# Reading an Antibody Interface on an SCP2 Domain, One Edit at a Time

## The starting design and how it sits

The target is an SCP2 domain-containing protein from Chlorarachniophyceae, and the binder is an antibody Fv made of a heavy chain (H:) and a light chain (L:). Structures and effects alike are computed: each effect reflects how a structure prediction model rates the interface, and no experiment has confirmed any of them.

Target sequence: MCGLFSGLKSDKIFALMQMGIKAQGEDLVKKIKAVFRFDITKKGKTVKYWLVDLKNGSGKIEEAKKTTKAQCTIKISDRNFAKLMKGTLNPMTAFTTGAVKVTGNVMLAMKLQKLTKLVKQAAPMSKL

Starting design: VH: EVQLVESGGGLVKPGGSLKLSCAASGFTFSDYSMSWVRQTPEKRLEWVAMISNVNNPTYYPDSVKGRFTISRDNAKNTLYLQMSSLRSEDTAMYYCARLGREGSFDYWGQGTLVTVSS VL: DIQMTQSPASQSASLGESVTITCLASQTIDDDLAWYQQKPGKSPQLLIYAASELEDGVPSRFSGSGSGTKFSFKISSLQAEDFVSYYCQQFTGIRATFGGGTKLEIK

A model of the two together, with the target as the first chain:
């Protein structure tokens, strides 16, 4: 039950991604070769940081700090992160309106769509 | 202490032009997409322009497309609305509004009145 | 464009009563709905975003609910300052659209 009821929708999604990386991490590292940090906000304040390392080893997803370095940093609200991963928020609309802020190497952010595969493959388990 | 202060409204004849300004303070202006929203004499709210903070693409409803141009000067923390070929139905209070990261308009200016009349 | 149908256009009520205002969207907007209050001579002020999330500083007597196409806004225990106008707005895409507004009047 760890993390499911910490009050953030993103906690569950990152847990699903952590499970998926065990099966697909090496392939994703080969395809992406980048380190990302997600700054999850609520009511305009960053409430949690996540490291998504898809550059080294077989990949790693873990809670991070504001000081954790990454090649690409994604700032997004908890609500909008969940919508992006479910496919109910258009990424270009989110980028254009400022619902998501990308800093660092913006071109690397285009590779993040591959992360939705980790969530979709684990989706039947999340319903249970 | 986010502040948005519009100016440049006034009386103008049909077919005329007018440029509105919105001075922004209390936040990092370049981090936010910005919009103009107008309120008609009948009190209906209508979105009329949006400019993205990402490479500054612009968006308009059909009612003003081709006649209105939204722009920004991030060095001056200022949003603009250039209006041309004005019609009586463009008479409204024009508000500058900030798009918050949740997607709604979280801050509005006080408005500037535009009256289009012979 | 997504059309927002807001009802009623006006509503009378007494101090301490509760009122409910409804907005219908012409297509699903998920929970991308905001509610604004507008006092006479003032600009709109954001009260609720994401259909049900109160903006900081907004009294708890205001609430919102709904998702998809049908949304409700409720004021419990009406105060004198609440007898003003209210608007819903969808923000699911770039092309924002507003409901027609509701003027709340004291009996």
């Amino acid at each position: 039950m760890c993390g499911l009821f910490s009050g953030l929708k993103s906690d569950k999604i990152f847990a699903l991604m952590q499970m998926g990386i065990k099966a697909q991490g090496e392939d994703l590292v080969k395809k992406i070769k980048a380190v990302f940090r997600f700054d999850i906000t609520k009511k305009g304040k960053t409430v949690k940081y996540w490291l998504v390392d898809l550059k080294n080893g077989s990949g790693k997803i873990e809670e991070a700090k504001k000081t954790t370095k990454a090649q690409c940093t994604i700032k997004i609200s908890d609500r909008n992160f969940a919508k992006l991963m479910k496919g109910t928020l258009n990424p270009m609309t989110a980028f254009t309106t400022g619902a998501v802020k990308v800093t660092g190497n913006v071109m690397l952010a285009m590779k993040l769509q591959k992360l939705t595969k980790l969530v979709k493959q684990a989706a039947p388990m999340s319903k249970l | 202490e986010v502040q948005l202060v519009e100016s440049g409204g006034g009386l103008v004849k049909p077919g005329g032009s007018l440029k509105l300004s919105c001075a922004a303070s209390g936040f990092t202006f370049s981090d936010y997409s910005m919009s103009w929203v107008r309120q008609t004499p009948e009190k209906r709210l209508e979105w009329v322009a949006m400019i993205s903070n990402v490479n500054n693409p612009t968006y308009y409803p059909d009612s003003v497309k081709g006649r209105f141009t939204i722009s920004r000067d991030n060095a001056k923390n200022t949003l603009y609305l250039q209006m041309s070929s004005l019609r009586s139905e463009d008479t409204a209070m024009y508000y500058c509004a900030r798009l918050g990261r949740e997607g709604s308009f979280d801050y509005w200016g006080q408005g500037t009145l535009v009256t289009v009349s012979s | 464009d997504i059309q927002m149908t807001q009802s009623p256009a006006s509503q009378s009520a007494s101090l301490g009563e509760s009122v409910t205002i409804t907005c219908l969207a012409s297509q699903t907007i998920d929970d991308d709905l905001a509610w604004y209050q507008q006092k006479p001579g003032k600009s709109p002020q954001l009260l609720i975003y994401a259909a049900s999330e109160l903006e900081d500083g907004v009294p708890s007597r205001f609430s919102g609910s709904g998702s998809g196409t049908k949304f409700s806004f409720k004021i419990s225990s009406l105060q004198a300052e609440d007898f003003v106008s209210y608007y819903c707005q969808q923000f699911t895409g770039i092309r924002a659209t507003f409901g027609g507004g509701t003027k709340l009047e004291i009996k």

Numbering runs sequentially along each chain, so it need not match standard antibody schemes. Residues without a prefix below are always called target residues.

The modelled site has two main parts. One is a helix carrying target R79, N80 and K83, which faces the light chain and the tip of CDR-H3. L:D30, L:D31 and L:D32 in CDR-L1 form salt bridges there, as does H:E102 in CDR-H3, while L:A50 and L:F91 lie against target R79. The other is the end of a second helix, target F95, T96 and T97, leading through a short loop to a strand with target K101. The heavy chain covers this part: H:S33, H:M50, H:S52, H:V54, H:Y59 and H:L99 all touch the helix end, and H:D31 forms a salt bridge with target K101. At the edge, L:D56 pairs with target K43.

## Acidic residues facing target R79 and K83

Problem: L:D31 sits in CDR-L1 and forms salt bridges with target R79 and K83. The edit L:D31S puts a short, polar, uncharged side chain there. Can serine do the job?

Solution: The mutant is computed to be strongly unfavorable, so L:D31 stays. The model finds no arrangement it trusts, so serine's contacts cannot be read. A likely reason is the lost negative charge, which serine cannot replace opposite two basic residues.

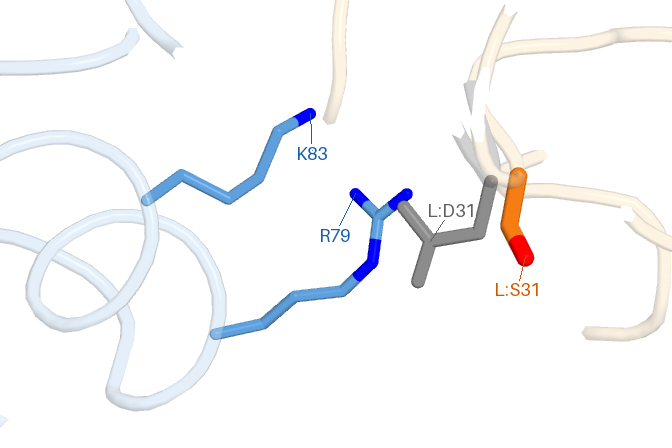
Close-up of L:D31S with target R79 and K83; the old side chain is gray, the new one orange and the target's residues blue. Each close-up shows one of several predicted models, with close polar atoms joined by dashes; the text goes by what most predictions agree on, which may be fewer bonds.

Problem: H:E102, in CDR-H3, forms a salt bridge with target R79 and a hydrogen bond to it through its own backbone. L:T92, in CDR-L3, has no steady target contact. The mutant H:E102Y/L:T92S places an aromatic ring at the first position and a slightly smaller hydroxyl residue at the second. How does the pair fare?

Solution: It is computed to be strongly unfavorable, and neither edit is kept. No reliable pose comes back, so there are no new contacts to compare. Tyrosine carries no negative charge for target R79, which may contribute, but the two edits are not separated here.

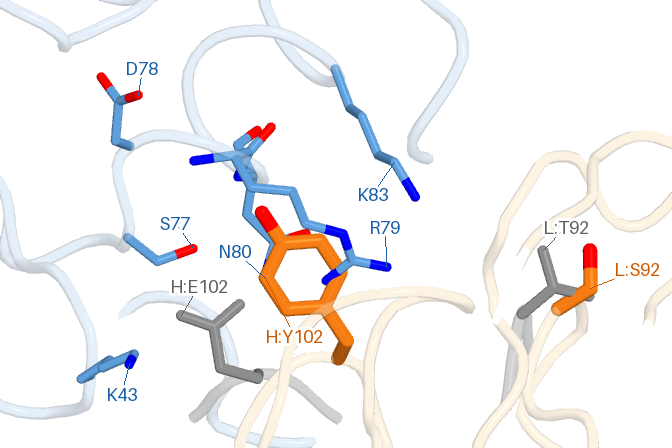
Close-up of H:E102Y/L:T92S, laid onto the earlier design's pose, with target K43, S77, D78, R79, N80 and K83.

Problem: Now H:E102 changes alone. H:E102R swaps the acid that pairs with target R79 for a long, basic side chain. What does reversing the charge do?

Solution: This mutant too is computed to be strongly unfavorable, and H:E102 remains in the best design so far. The prediction is again too uncertain to show where the new side chain goes. Repulsion is the probable reason: arginine would bring positive charge to a patch that already holds target R79 and K83.

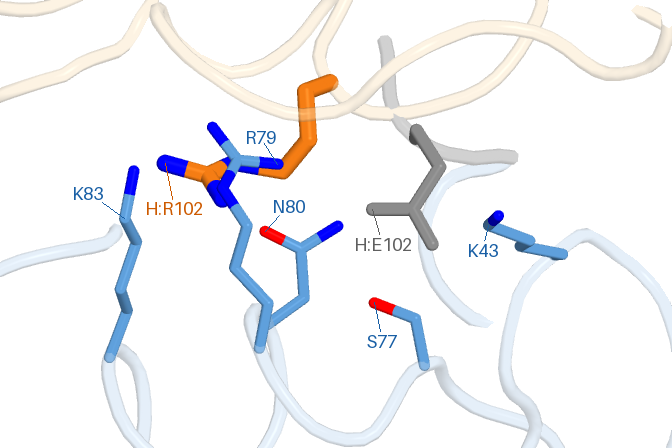
Close-up of H:E102R, laid onto the earlier design's pose, with target K43, S77, R79, N80 and K83.

## The heavy chain over target T96, T97 and K101

Problem: H:S33, in CDR-H1, uses its side chain to hydrogen-bond the backbone of target T96 and T97, and it also lies against T97. L:D56, in CDR-L2, forms a salt bridge with target K43. The mutant H:S33N/L:D56N puts an amide at both places. Is an amide a fair substitute?

Solution: The pair is computed to be strongly unfavorable, and both old residues stay. The model settles on no dependable pose. Asparagine is bulkier than serine at H:33 and lacks aspartate's charge at L:56; either difference could matter, and this mutant cannot say which.

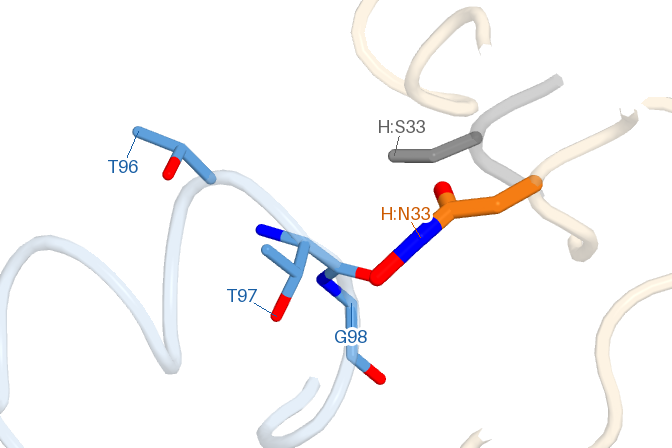
Close-up of H:S33N with target T96, T97 and G98.

Problem: H:M50, at the start of CDR-H2, rests against target T97. The edit H:M50R keeps a long side chain but adds a positive charge. Does the site accept it?

Solution: H:M50R is computed to be strongly unfavorable, so methionine stays. Where the arginine would sit is left unresolved. The likely difficulty is the charge itself, placed where an uncharged side chain had been touching a threonine.

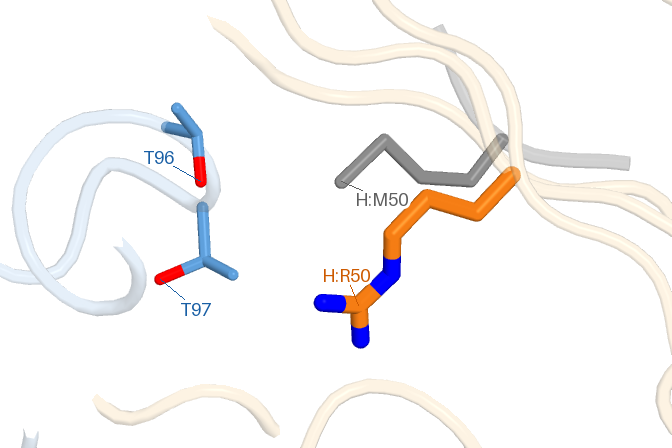
Close-up of H:M50R with target T96 and T97.

Problem: Two heavy-chain edits come together in H:S33T/H:R101M. H:S33 makes the hydrogen bonds to target T96 and T97 described above. H:R101, in CDR-H3, hydrogen-bonds target N80 through its own backbone and the backbone of target G98 through its side chain, yet it also lies close to target K101, which has the same charge. What happens when the first gains a methyl group and the second becomes a long, uncharged side chain?

Solution: The mutant is computed to be favorable, and both edits carry forward. H:T33 repeats the contacts of serine. H:M101 keeps the backbone hydrogen bond to target N80 and now lies against target K75, I76 and K101. Elsewhere, H:D31 trades its salt bridge with target K101 for a backbone hydrogen bond, and H:M50 no longer touches target T97. Relief from the like charges near K101 may help, though the gain belongs to the pair.

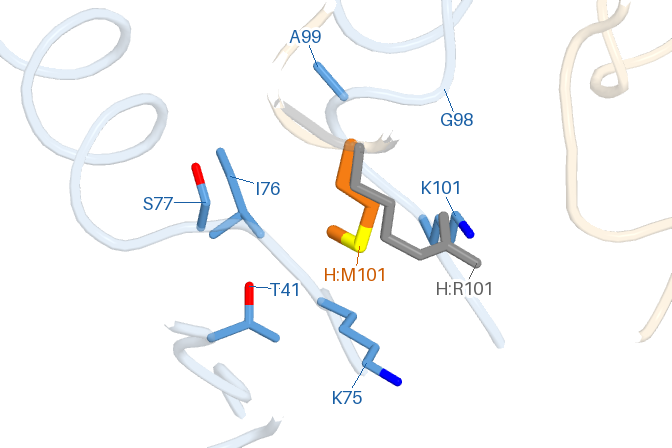
Close-up of H:R101M with target T41, K75, I76, S77, G98, A99 and K101.

Problem: H:Y32, in CDR-H1, makes only marginal contact with target K101. H:Y32W exchanges one aromatic side chain for a larger one. Does the size matter?

Solution: H:Y32W is computed to be favorable and joins the best design so far. H:W32 now lies firmly against target K101, and H:V54 is seen touching target F95. The broader aromatic surface probably covers the lysine's long side chain better.

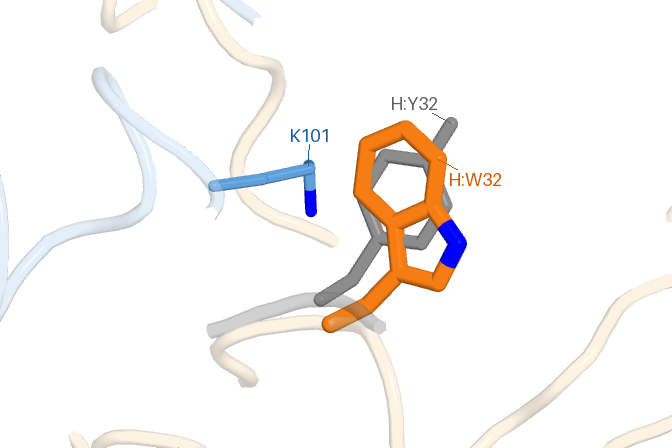
Close-up of H:Y32W with target K101.

## Hydroxyl and acid, tested again

Problem: In the best design so far, H:T33 hydrogen-bonds the backbone of target T96 and T97 and touches T97, while H:E102 hydrogen-bonds target S77 and forms a salt bridge with target R79. The mutant H:T33V/H:E102S removes the hydroxyl from one and the charge from the other. What remains?

Solution: The pair is computed to be strongly unfavorable, and H:T33 and H:E102 stay. With no trustworthy pose, the new contacts are unknown. Valine's side chain cannot form hydrogen bonds and serine's cannot form a salt bridge, so either loss may be to blame.

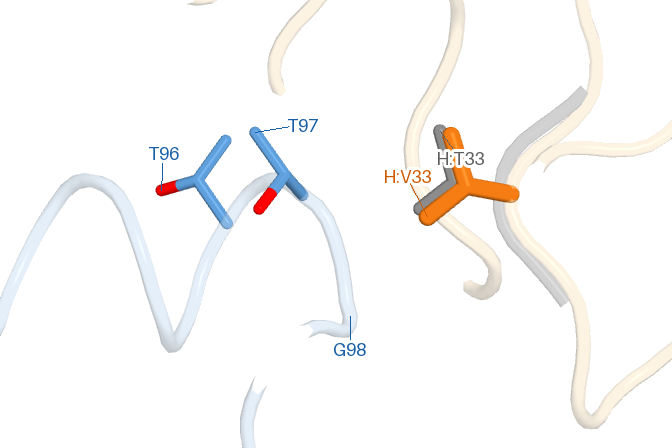
Close-up of H:T33V, laid onto the earlier design's pose, with target T96, T97 and G98.

Problem: L:D32, in CDR-L1, forms salt bridges with target R79 and K83, as its neighbor L:D31 does. L:D32R reverses its charge. Can the rest of the acidic cluster compensate?

Solution: Apparently not: the mutant is computed to be strongly unfavorable, and L:D32 is retained. The model offers no clear placement for the arginine. Like charges facing each other are the simplest explanation.

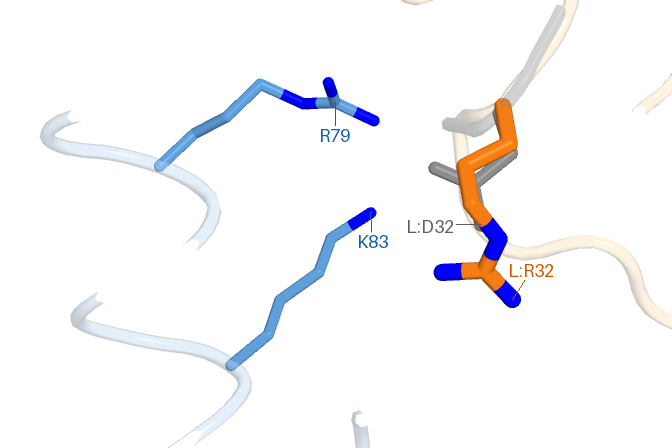
Close-up of L:D32R, laid onto the earlier design's pose, with target R79 and K83.

## CDR-H2 over target F95 to K101

Problem: H:N53, in CDR-H2, has no steady contact with the target. H:N53W puts a large aromatic side chain in its place. Does the surface nearby have a use for it?

Solution: The edit is computed to be favorable and is carried forward. H:W53 touches target F95, G98 and K101, and its side chain hydrogen-bonds the backbone of F95. A large aromatic surface likely suits this stretch, which offers both a phenylalanine and a long lysine.

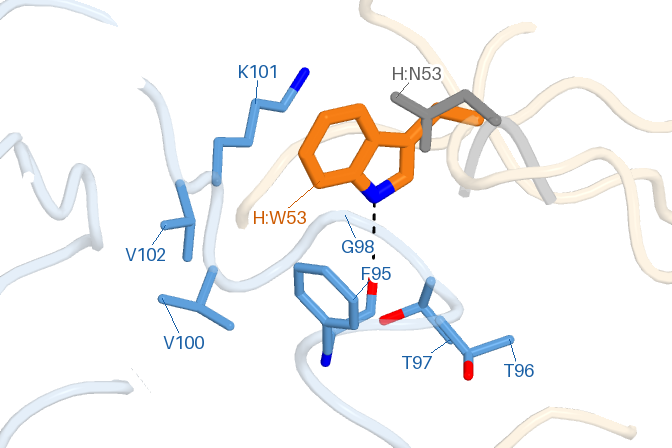
Close-up of H:N53W with target F95, T96, T97, G98, V100, K101 and V102.

Problem: H:D31, in CDR-H1, holds target K101 by a backbone hydrogen bond. H:S52, in CDR-H2, lies against target T96 and hydrogen-bonds its backbone. The mutant H:D31F/H:S52N brings in an aromatic ring and a longer amide. How do the two loops respond?

Solution: The pair is computed to be strongly unfavorable, and neither edit is kept. Yet H:F31 keeps the backbone hydrogen bond, and H:N52 still touches T96 while hydrogen-bonding the backbone of both F95 and T96. L:L54 and L:I94 even gain contacts, with target K43 and T96. The visible cost is that H:W53 comes away from target F95, which hardly accounts for so large a drop.

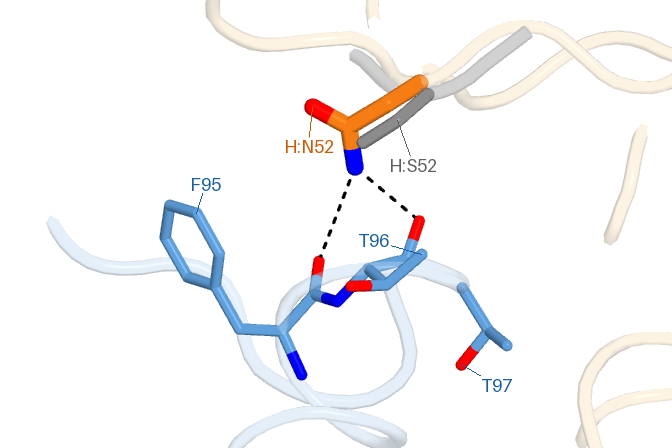
Close-up of H:S52N with target F95, T96 and T97.

Problem: H:W53 touches target F95, G98 and K101 and hydrogen-bonds the backbone of F95. H:W53L keeps a greasy side chain but makes it smaller and non-aromatic. Is greasiness enough?

Solution: H:W53L is computed to be strongly unfavorable, so tryptophan stays. H:L53 is left with a backbone-to-backbone hydrogen bond to target T96, and H:T33 loses its own hydrogen bond to T96. L:L54 gains one to target K43. Leucine is probably too small to replace the contacts tryptophan made.

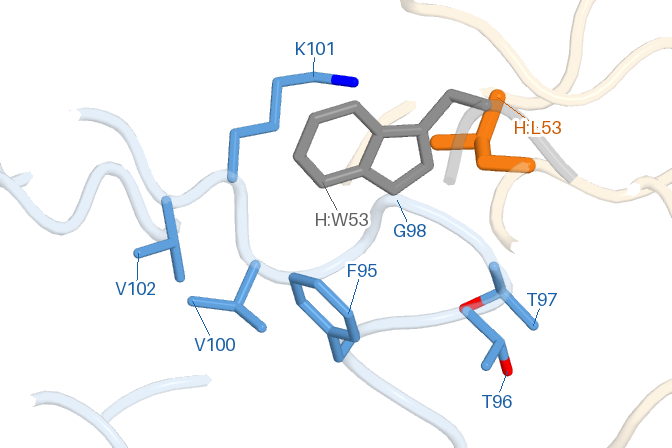
Close-up of H:W53L with target F95, T96, T97, G98, V100, K101 and V102.

Problem: H:S52 now changes alone. It touches target T96 and hydrogen-bonds its backbone; H:S52T keeps the hydroxyl and adds one methyl group. Does such a small step register?

Solution: It does: the mutant is computed to be strongly unfavorable, and H:S52 stays. H:T52 still touches target T96 but loses the hydrogen bond. The added bulk may be what this close contact cannot absorb.

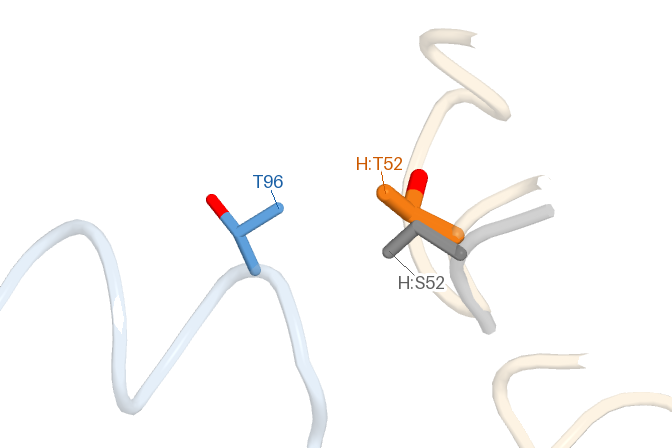
Close-up of H:S52T with target T96.

## CDR-L1 beside target R79

Problem: L:D31 still forms salt bridges with target R79 and K83. L:D31P replaces it with a rigid, uncharged residue. How much does the interface depend on that acid?

Solution: L:D31P is computed to be unfavorable, and aspartate stays. Proline just grazes target R79, and both salt bridges are gone. The surroundings shift as well: L:F91 moves from target R79 to T97, H:T33 leaves T97, and H:E102 loses its backbone hydrogen bond to R79. H:M101 gains contact with target A99, and L:Y49 hydrogen-bonds the backbone of K43. These gains do not make up for the losses, of which the missing charge is the likeliest to matter.

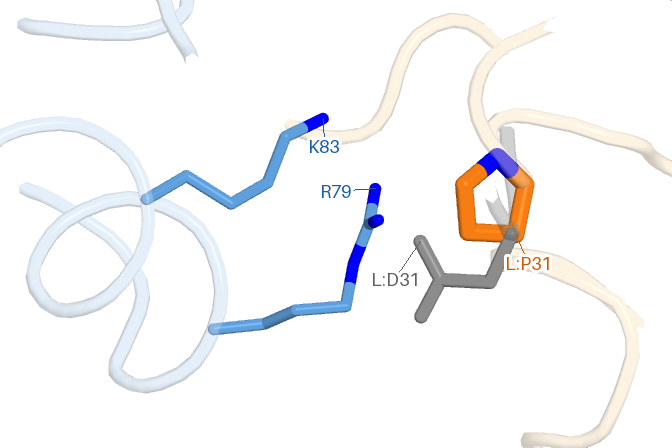
Close-up of L:D31P with target R79 and K83.

## The final design

Final design: VH: EVQLVESGGGLVKPGGSLKLSCAASGFTFSDWTMSWVRQTPEKRLEWVAMISWVNNPTYYPDSVKGRFTISRDNAKNTLYLQMSSLRSEDTAMYYCARLGMEGSFDYWGQGTLVTVSS VL: DIQMTQSPASQSASLGESVTITCLASQTIDDDLAWYQQKPGKSPQLLIYAASELEDGVPSRFSGSGSGTKFSFKISSLQAEDFVSYYCQQFTGIRATFGGGTKLEIK

The overall best design carries H:Y32W, H:S33T, H:N53W and H:R101M, with the light chain unchanged. Against the starting design it is computed to be strongly favorable, with a confidently predicted interface.

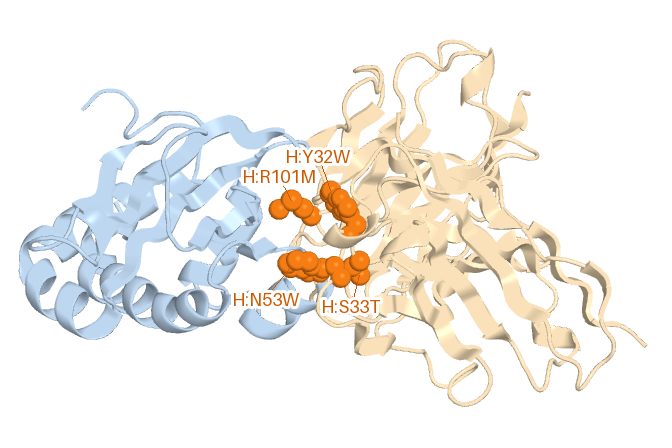
The whole final complex, with the target pale blue, the binder pale orange and the side chains that differ from the start as orange spheres.

## What this target wants from a binder

The predictions favor acid opposite target R79 and K83. L:D31 tolerates neither serine nor proline, and L:D32 does not tolerate arginine. H:E102 is best left as glutamate: arginine alone is strongly unfavorable, and tyrosine and serine fail too, though each came with a second edit.

Over target F95 and K101, they favor large aromatics. Tryptophan outdoes tyrosine at H:32, and at H:53 it outdoes both asparagine and leucine.

Around target T96 and T97, they favor small hydroxyl residues, with exact size mattering. H:52 wants serine, not threonine. At H:33, serine and threonine make the same contacts, while asparagine and valine appear only in failing pairs, so that preference is less certain. At H:101, methionine looks suitable beside target K75, I76 and K101, but its share of the paired gain is unknown.

The clearest thing to avoid is new positive charge: arginine is strongly unfavorable at H:50, H:102 and L:32, on a site already rich in lysine and arginine. Other contacts, such as those of L:D30, H:Y59 and H:L99, were never varied, so their importance remains open.